Engineer: Which surface of the target does this antibody Fv cover?

Analyst: A mostly helical face of PTS mannose transporter subunit IIA from Exiguobacterium, with a hydrophobic patch flanked by polar side chains. Every structure and binding outcome here comes from computation, not measurement.

Engineer: Here is the target: MEGTEELTLEQMAFMMILHSGNARSTIQEAIQTYKNGSYEAFEAQLATAREQLKEAHQTHFGQIQKEANGEKTDMSLLLLHAEDHLMSTQTMLDLTASLIEMMEQKIVNPNQEG

And here is the starting binder: VH: EVQLVESGGGLVQPGGSLRLSCAASGFFNDYSLQSWVRQAPGKGLEWVSVILNESYTRYADSVKGRFTISRHNSKNTLYLQMNSLRAEDTAVYYCARLYQLRLVWGQGTTVTVSS VL: DIVMTQSPSFLSASVGDRVTITCRASQGYSILFAWYQQKPGKAPKLLIYAADKLQSGVPSRFSGSGSGTEFTLTISSLQPEDFATYYCQQQFFLPPLTFGQGTKLEIK

How do we name residues?

Analyst: Numbering is sequential along each chain. H: and L: mark the binder's heavy and light chains; unprefixed residues, such as histidine H81, are the target's. Each mutant is built on and compared with the reference, the best design so far.

Engineer: What would you anticipate from N to I at position H:53, R to K at H:58 and F to L at L:93?

Analyst: A predicted improvement, making this the reference. H:I53 trades a hydrogen bond to H81 for packing against I17 and H81. H:K58 forms a salt bridge with E10, which the arginine only grazed, while L:L93 gives up contact with Q11. The new packing and charge pairing plausibly share the credit.

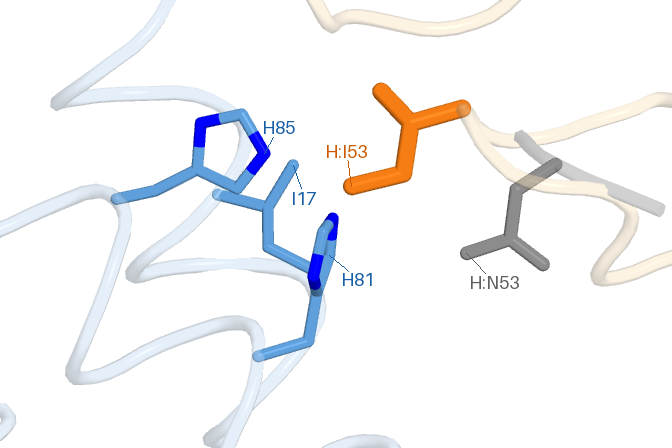
N to I at H:53 beside I17, H81 and H85, with the old side chain gray, the new one orange and target residues blue. Throughout, dashed lines are the polar contacts of just the one model drawn; the description keeps to bonds found in a majority of the models.

Engineer: Are D to A at position H:30, Y to L at L:29 and L to K at L:94 deleterious?

Analyst: Yes, they are predicted to be. The first two positions make only glancing contacts in the reference, while L:L94 rests against E10 and F14. Lysine might suit E10 but not F14; the mutant has no reliable pose, however, so the cause stays open.

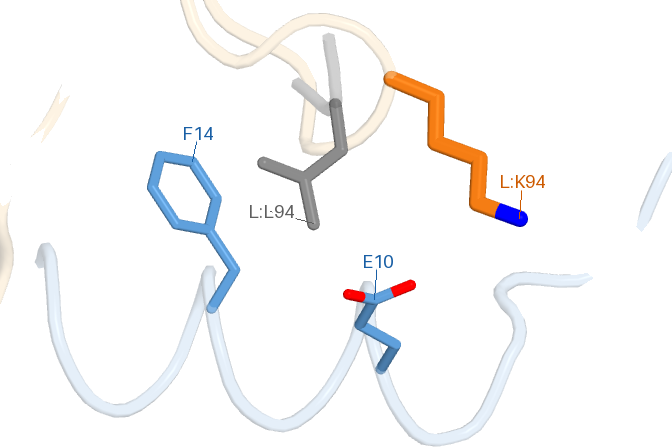
L to K at L:94, with E10 and F14.

Engineer: Is binding likely to be reinforced by L to I at position H:33, L to R at H:52 and L to W at H:98?

Analyst: No, it is predicted to be severely undermined. These leucines cover F14, I17 and L18. The mutant cannot be placed with confidence, but added charge and bulk probably fit that hydrophobic patch poorly.

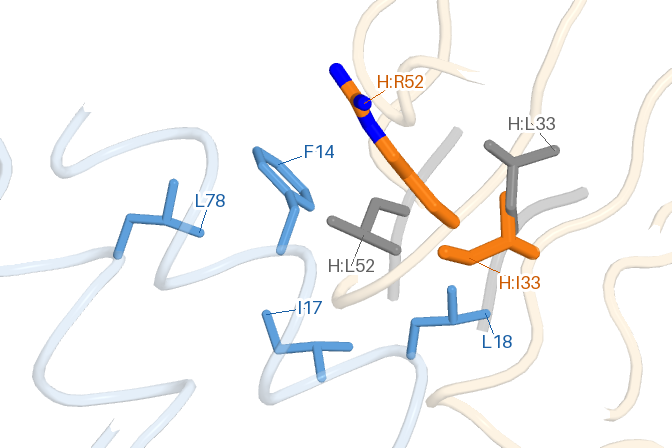
L to R at H:52 and L to I at H:33, with F14, I17, L18 and L78.

Engineer: What would you expect from N to D at position H:29 alone?

Analyst: An improvement in predicted binding, so it joins the reference. H:D29 loses the asparagine's backbone hydrogen bond to Q28 and has no stable contact of its own. Elsewhere, L:L93 settles against E10 and F14, and L:S67 against E2, while L:G28 loses a bond to T4. The local contacts don't explain the gain.

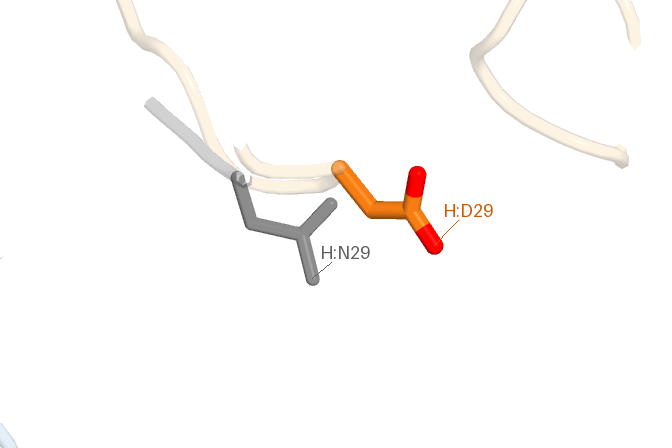
N to D at H:29, with no target residue near enough to draw.

Engineer: Do Y to W at position H:99 and L to K at L:32 harm binding?

Analyst: Yes, the prediction is worse. H:Y99 lies against S25, whereas tryptophan only brushes E29. L:L32 covers F14 and L18, whereas lysine finds no lasting contact, perhaps because its charge is unwelcome there. The pose also shifts.

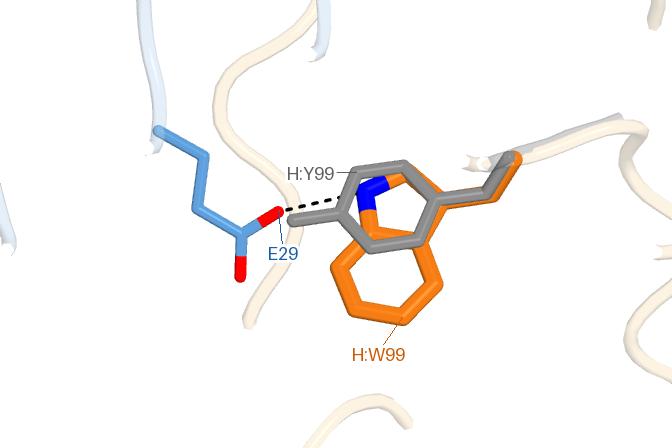
Y to W at H:99, with E29.

Engineer: Would S to Y at position H:32, Y to N at H:99 and G to L at L:28 strengthen the interaction?

Analyst: No, it is expected to weaken greatly. H:Y32 gains packing on G21 and S25, both it and H:N99 hydrogen-bond to S25, and L:L28 reaches T4. But the binder moves, parting H:F28 from Q28 and L:L93 from E10. New contacts apparently need not repay displaced ones.

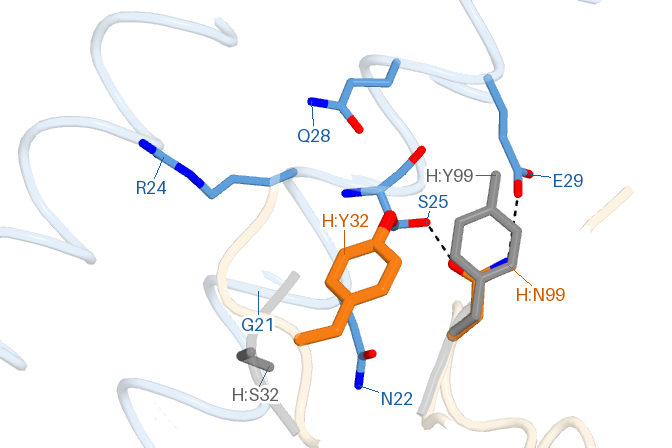
S to Y at H:32 and Y to N at H:99, with G21, N22, S25 and E29.

Engineer: What outcome follows from L to T at position H:33, L to I at H:101 and L to N at L:94?

Analyst: A predicted decline. H:I101 keeps L18 and adds N22, and L:N94 remains marginal. The smaller, more polar H:T33 lets go of F14, a plausible cost, though H:Y99 also leaves S25.

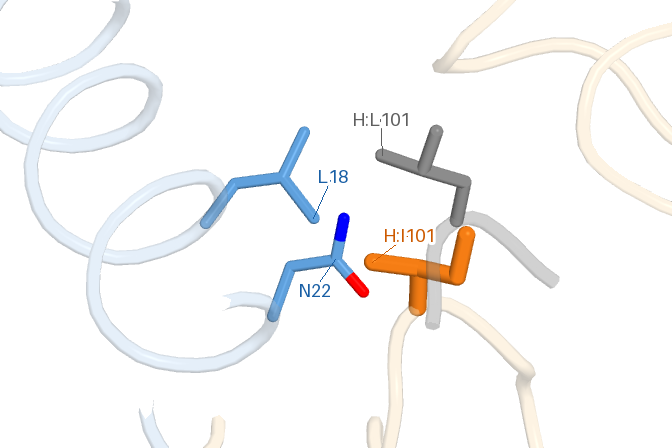
L to I at H:101, with L18 and N22.

Engineer: Are Q to D at position L:91 and L to S at L:94 detrimental?

Analyst: No, they are predicted to be advantageous, and both are carried forward. L:D91 skims F14 as the glutamine did, and L:S94 skims only Q11. The benefit may be indirect: H:D29 gains a backbone hydrogen bond to Q28, H:D30 meets G21 and H:Y31 meets R24, although H:Q100 loses its bond to E29.

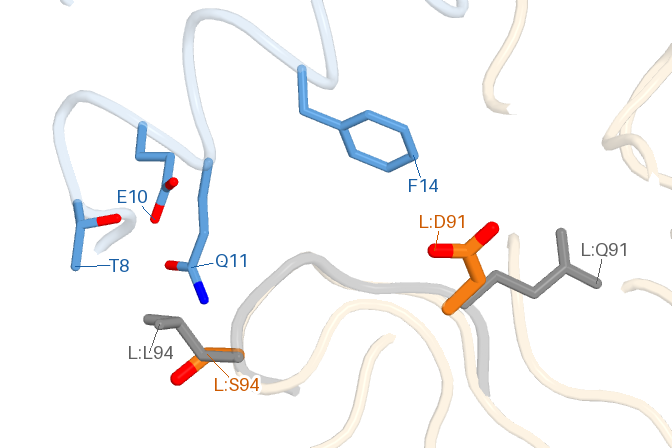
L to S at L:94 and Q to D at L:91, with T8, E10, Q11 and F14.

Engineer: Is the interaction likely to be reinforced by F to T at position H:28, L to I at H:52 and L to V at L:93?

Analyst: No, it is likely to be badly undermined. H:F28 spans S25, Q28, E29 and Q32; threonine offers just a hydrogen bond to S25. H:I52 moves from F14 and I17 to L78, and L:V93 keeps E10 but loses F14. The combined loss of packing probably matters.

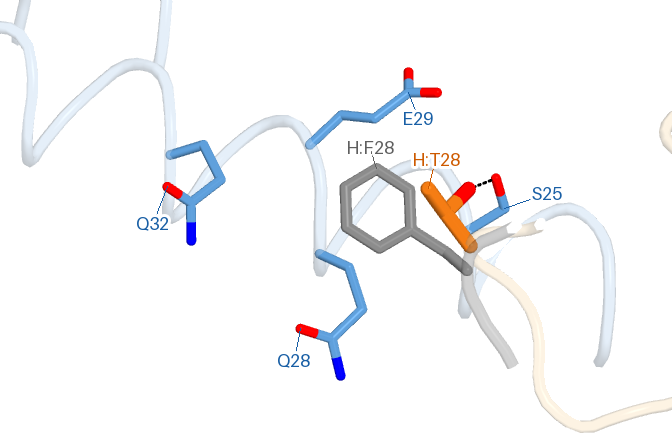
F to T at H:28, with S25, Q28, E29 and Q32.

Engineer: What would you anticipate from F to N at position L:92?

Analyst: Essentially no predicted change, so the reference keeps phenylalanine. The ring's packing on L7, Q11 and M15 goes, but the backbone hydrogen bond to Q11 survives and L:I31 picks up M15. That suggests the ring is dispensable.

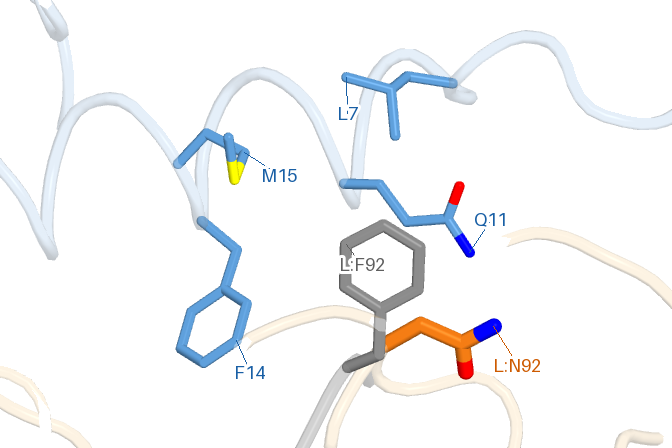
F to N at L:92, with L7, Q11, F14 and M15.

Engineer: Are L to Y at position H:33 and L to F at L:32 deleterious?

Analyst: Yes, by prediction. Both rings retain the leucines' contacts on the hydrophobic patch, and L:F32 adds M15. Yet H:F28 loses S25 and Q32, and H:D29 its bond to Q28. Extra bulk around F14 may disturb the fit farther along.

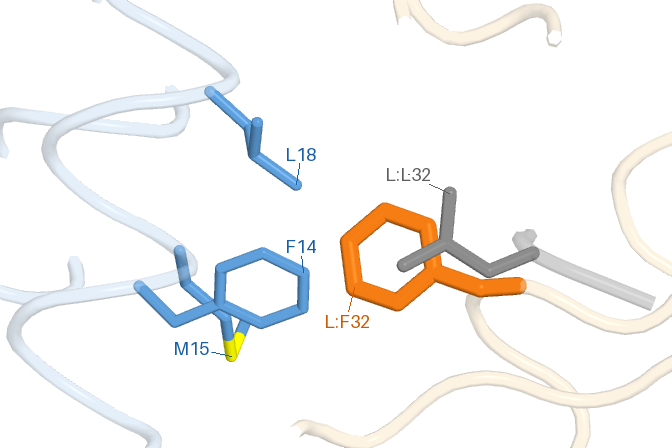
L to F at L:32, with F14, M15 and L18.

Engineer: Would D to E at position H:29 and L to S at L:32 tighten binding?

Analyst: No, it is predicted to be much weaker. The longer H:E29 reaches R24 and S25 and still bonds to Q28, but L:S32 abandons F14 and L18. Serine is probably too small and polar there, though neither substitution is tested alone.

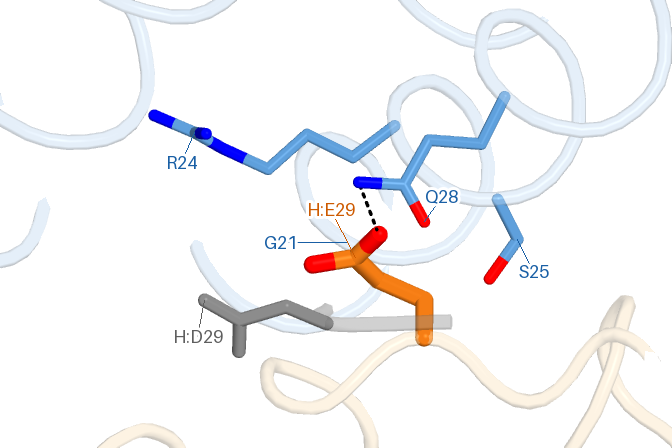
D to E at H:29, with G21, R24, S25 and Q28.

Engineer: What do you expect of Y to F at position H:31 and Y to D at H:56?

Analyst: A large predicted decline. H:F31 keeps H85 and exchanges R24 for H81. H:Y56 hydrogen-bonds to E10 and packs against it and L78; aspartate instead puts a negative charge beside E10. Repulsion is a likely contributor, and H:F28 loses packing too.

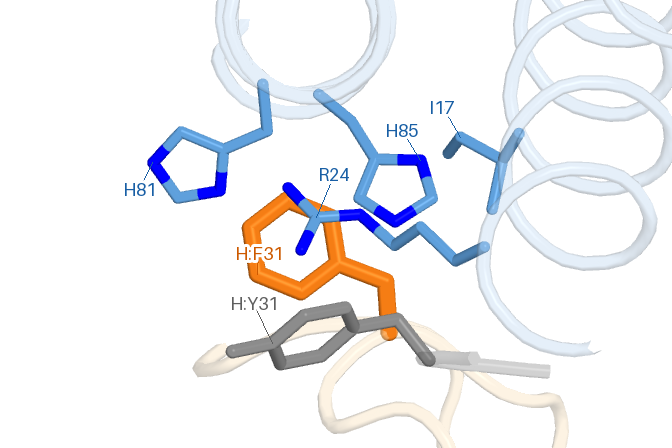
Y to F at H:31, with I17, R24, H81 and H85.

Engineer: Do L to I at position H:52, I to M at H:53 and L to N at H:101 hurt binding?

Analyst: No, they are predicted to help, and this becomes the reference. H:I52 holds F14 and I17 this time, so its earlier slip seems to depend on context. H:M53 preserves contact with I17, H81 and H85. H:N101 swaps packing on L18 for a hydrogen bond to N22, a natural amide pairing. Meanwhile H:F27 takes over Q28 and E29 from H:F28. No single substitution can be credited.

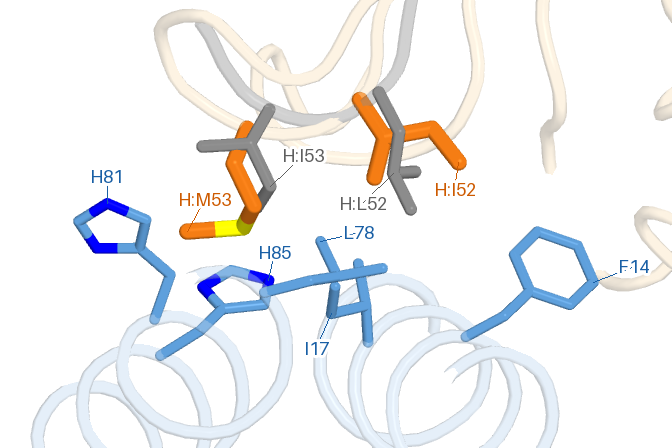
I to M at H:53 and L to I at H:52, with F14, I17, L78, H81 and H85.

Engineer: Is binding likely to be reinforced by F to N at position H:27, M to D at H:53 and Q to S at H:100?

Analyst: No, the computed result is far worse. H:N27 hardly reaches Q28, where the ring covered Q28, E29 and Q32. H:D53 hydrogen-bonds to H81 but gives up methionine's packing. H:S100 keeps bonds to N22 and T26, loses Q52 and adds S25 and E29. Polar bonds seem a poor replacement for the lost packing.

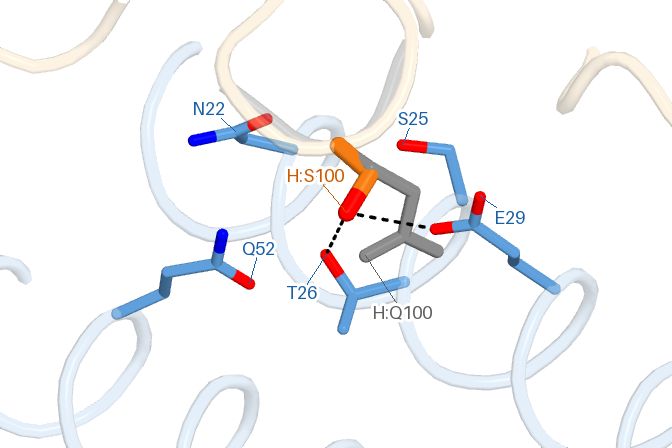
Q to S at H:100, with N22, S25, T26, E29 and Q52.

Engineer: What would you anticipate from F to L at position H:28, M to Y at H:53 and L to F at L:93?

Analyst: A decline in predicted binding. H:L28 drops an already faint contact, and L:F93 adds L78 to E10 and F14. H:Y53 keeps only H81, losing I17 and H85, and H:I52 also leaves I17. A rigid ring may fit here less well than flexible methionine.

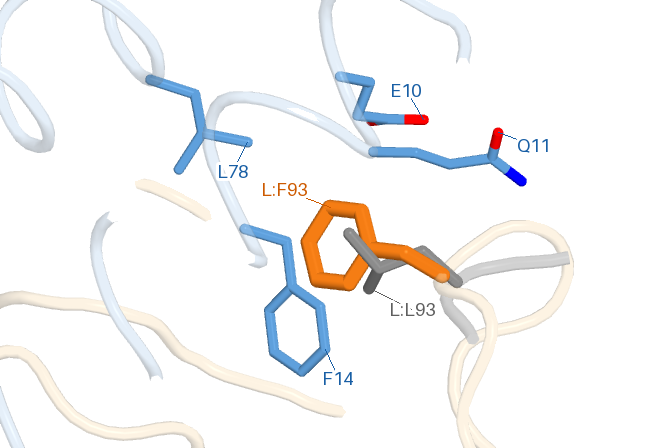
L to F at L:93, with E10, Q11, F14 and L78.

Engineer: Are F to K at position H:28 and Y to L at H:99 deleterious?

Analyst: Yes, strongly so in the prediction. H:K28 packs against Q28, but H:F27 loses its hold on S25, Q28 and E29. H:Y99 lies on S25 and E29 and hydrogen-bonds to E29; leucine, lacking ring and hydroxyl, only grazes S25. Both losses could contribute.

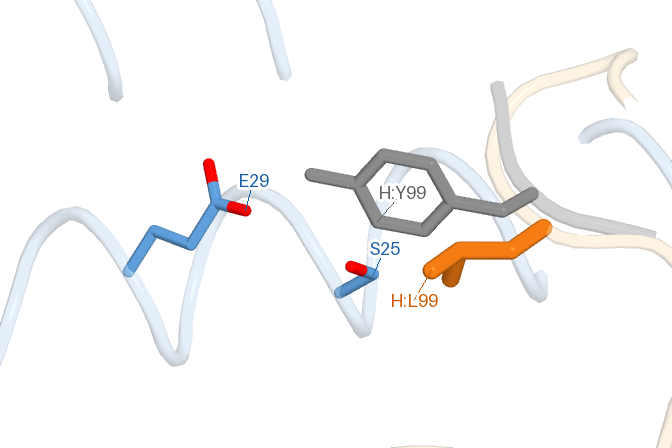
Y to L at H:99, with S25 and E29.

Engineer: Which design comes out best overall?

Analyst: The reference that introduces H:I52, H:M53 and H:N101, also carrying H:D29, H:K58, L:D91, L:L93 and L:S94. It has a confidently modelled interface and is predicted to bind far better than the start.

Its sequence is: VH: EVQLVESGGGLVQPGGSLRLSCAASGFFDDYSLQSWVRQAPGKGLEWVSVIIMESYTKYADSVKGRFTISRHNSKNTLYLQMNSLRAEDTAVYYCARLYQNRLVWGQGTTVTVSS VL: DIVMTQSPSFLSASVGDRVTITCRASQGYSILFAWYQQKPGKAPKLLIYAADKLQSGVPSRFSGSGSGTEFTLTISSLQPEDFATYYCQQDFLSPPLTFGQGTKLEIK

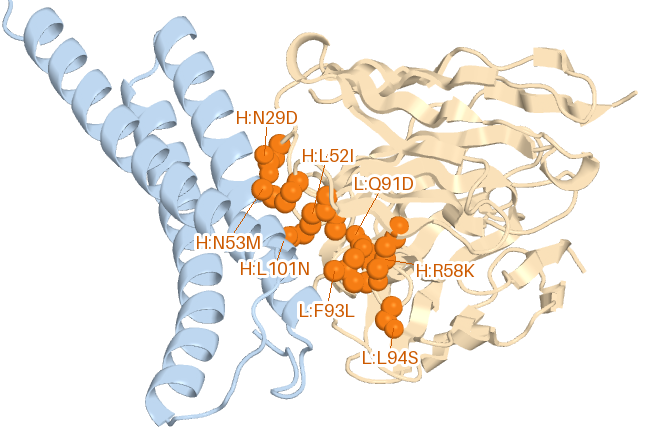
The final complex, target pale blue and binder pale orange, with side chains that differ from the start as orange spheres.

Engineer: So what does this target want from a binder?

Analyst: The predictions favor medium-sized aliphatic side chains around F14 and I17: leucine at H:33, H:98, L:32 and L:93, and leucine or isoleucine at H:52. Methionine or isoleucine at H:53 links I17 to H81 and H85. E10 suits a hydrogen-bonding tyrosine at H:56 and a positive lysine at H:58.

Along S25 to Q32, they favor aromatic packing from H:F27 or H:F28, together with H:Y99, whose hydroxyl can bond to E29. The amides H:Q100 and H:N101 suit the polar site around N22. Aspartate is preferred to asparagine at H:29, while L:92 tolerates losing its ring.

Most substitutions come in groups, so the cautions are inferences. The predictions argue against charged, small polar or bulky replacements for the leucines at H:33 and L:32, a negative charge at H:56 beside E10, and giving up broad packing for an isolated hydrogen bond.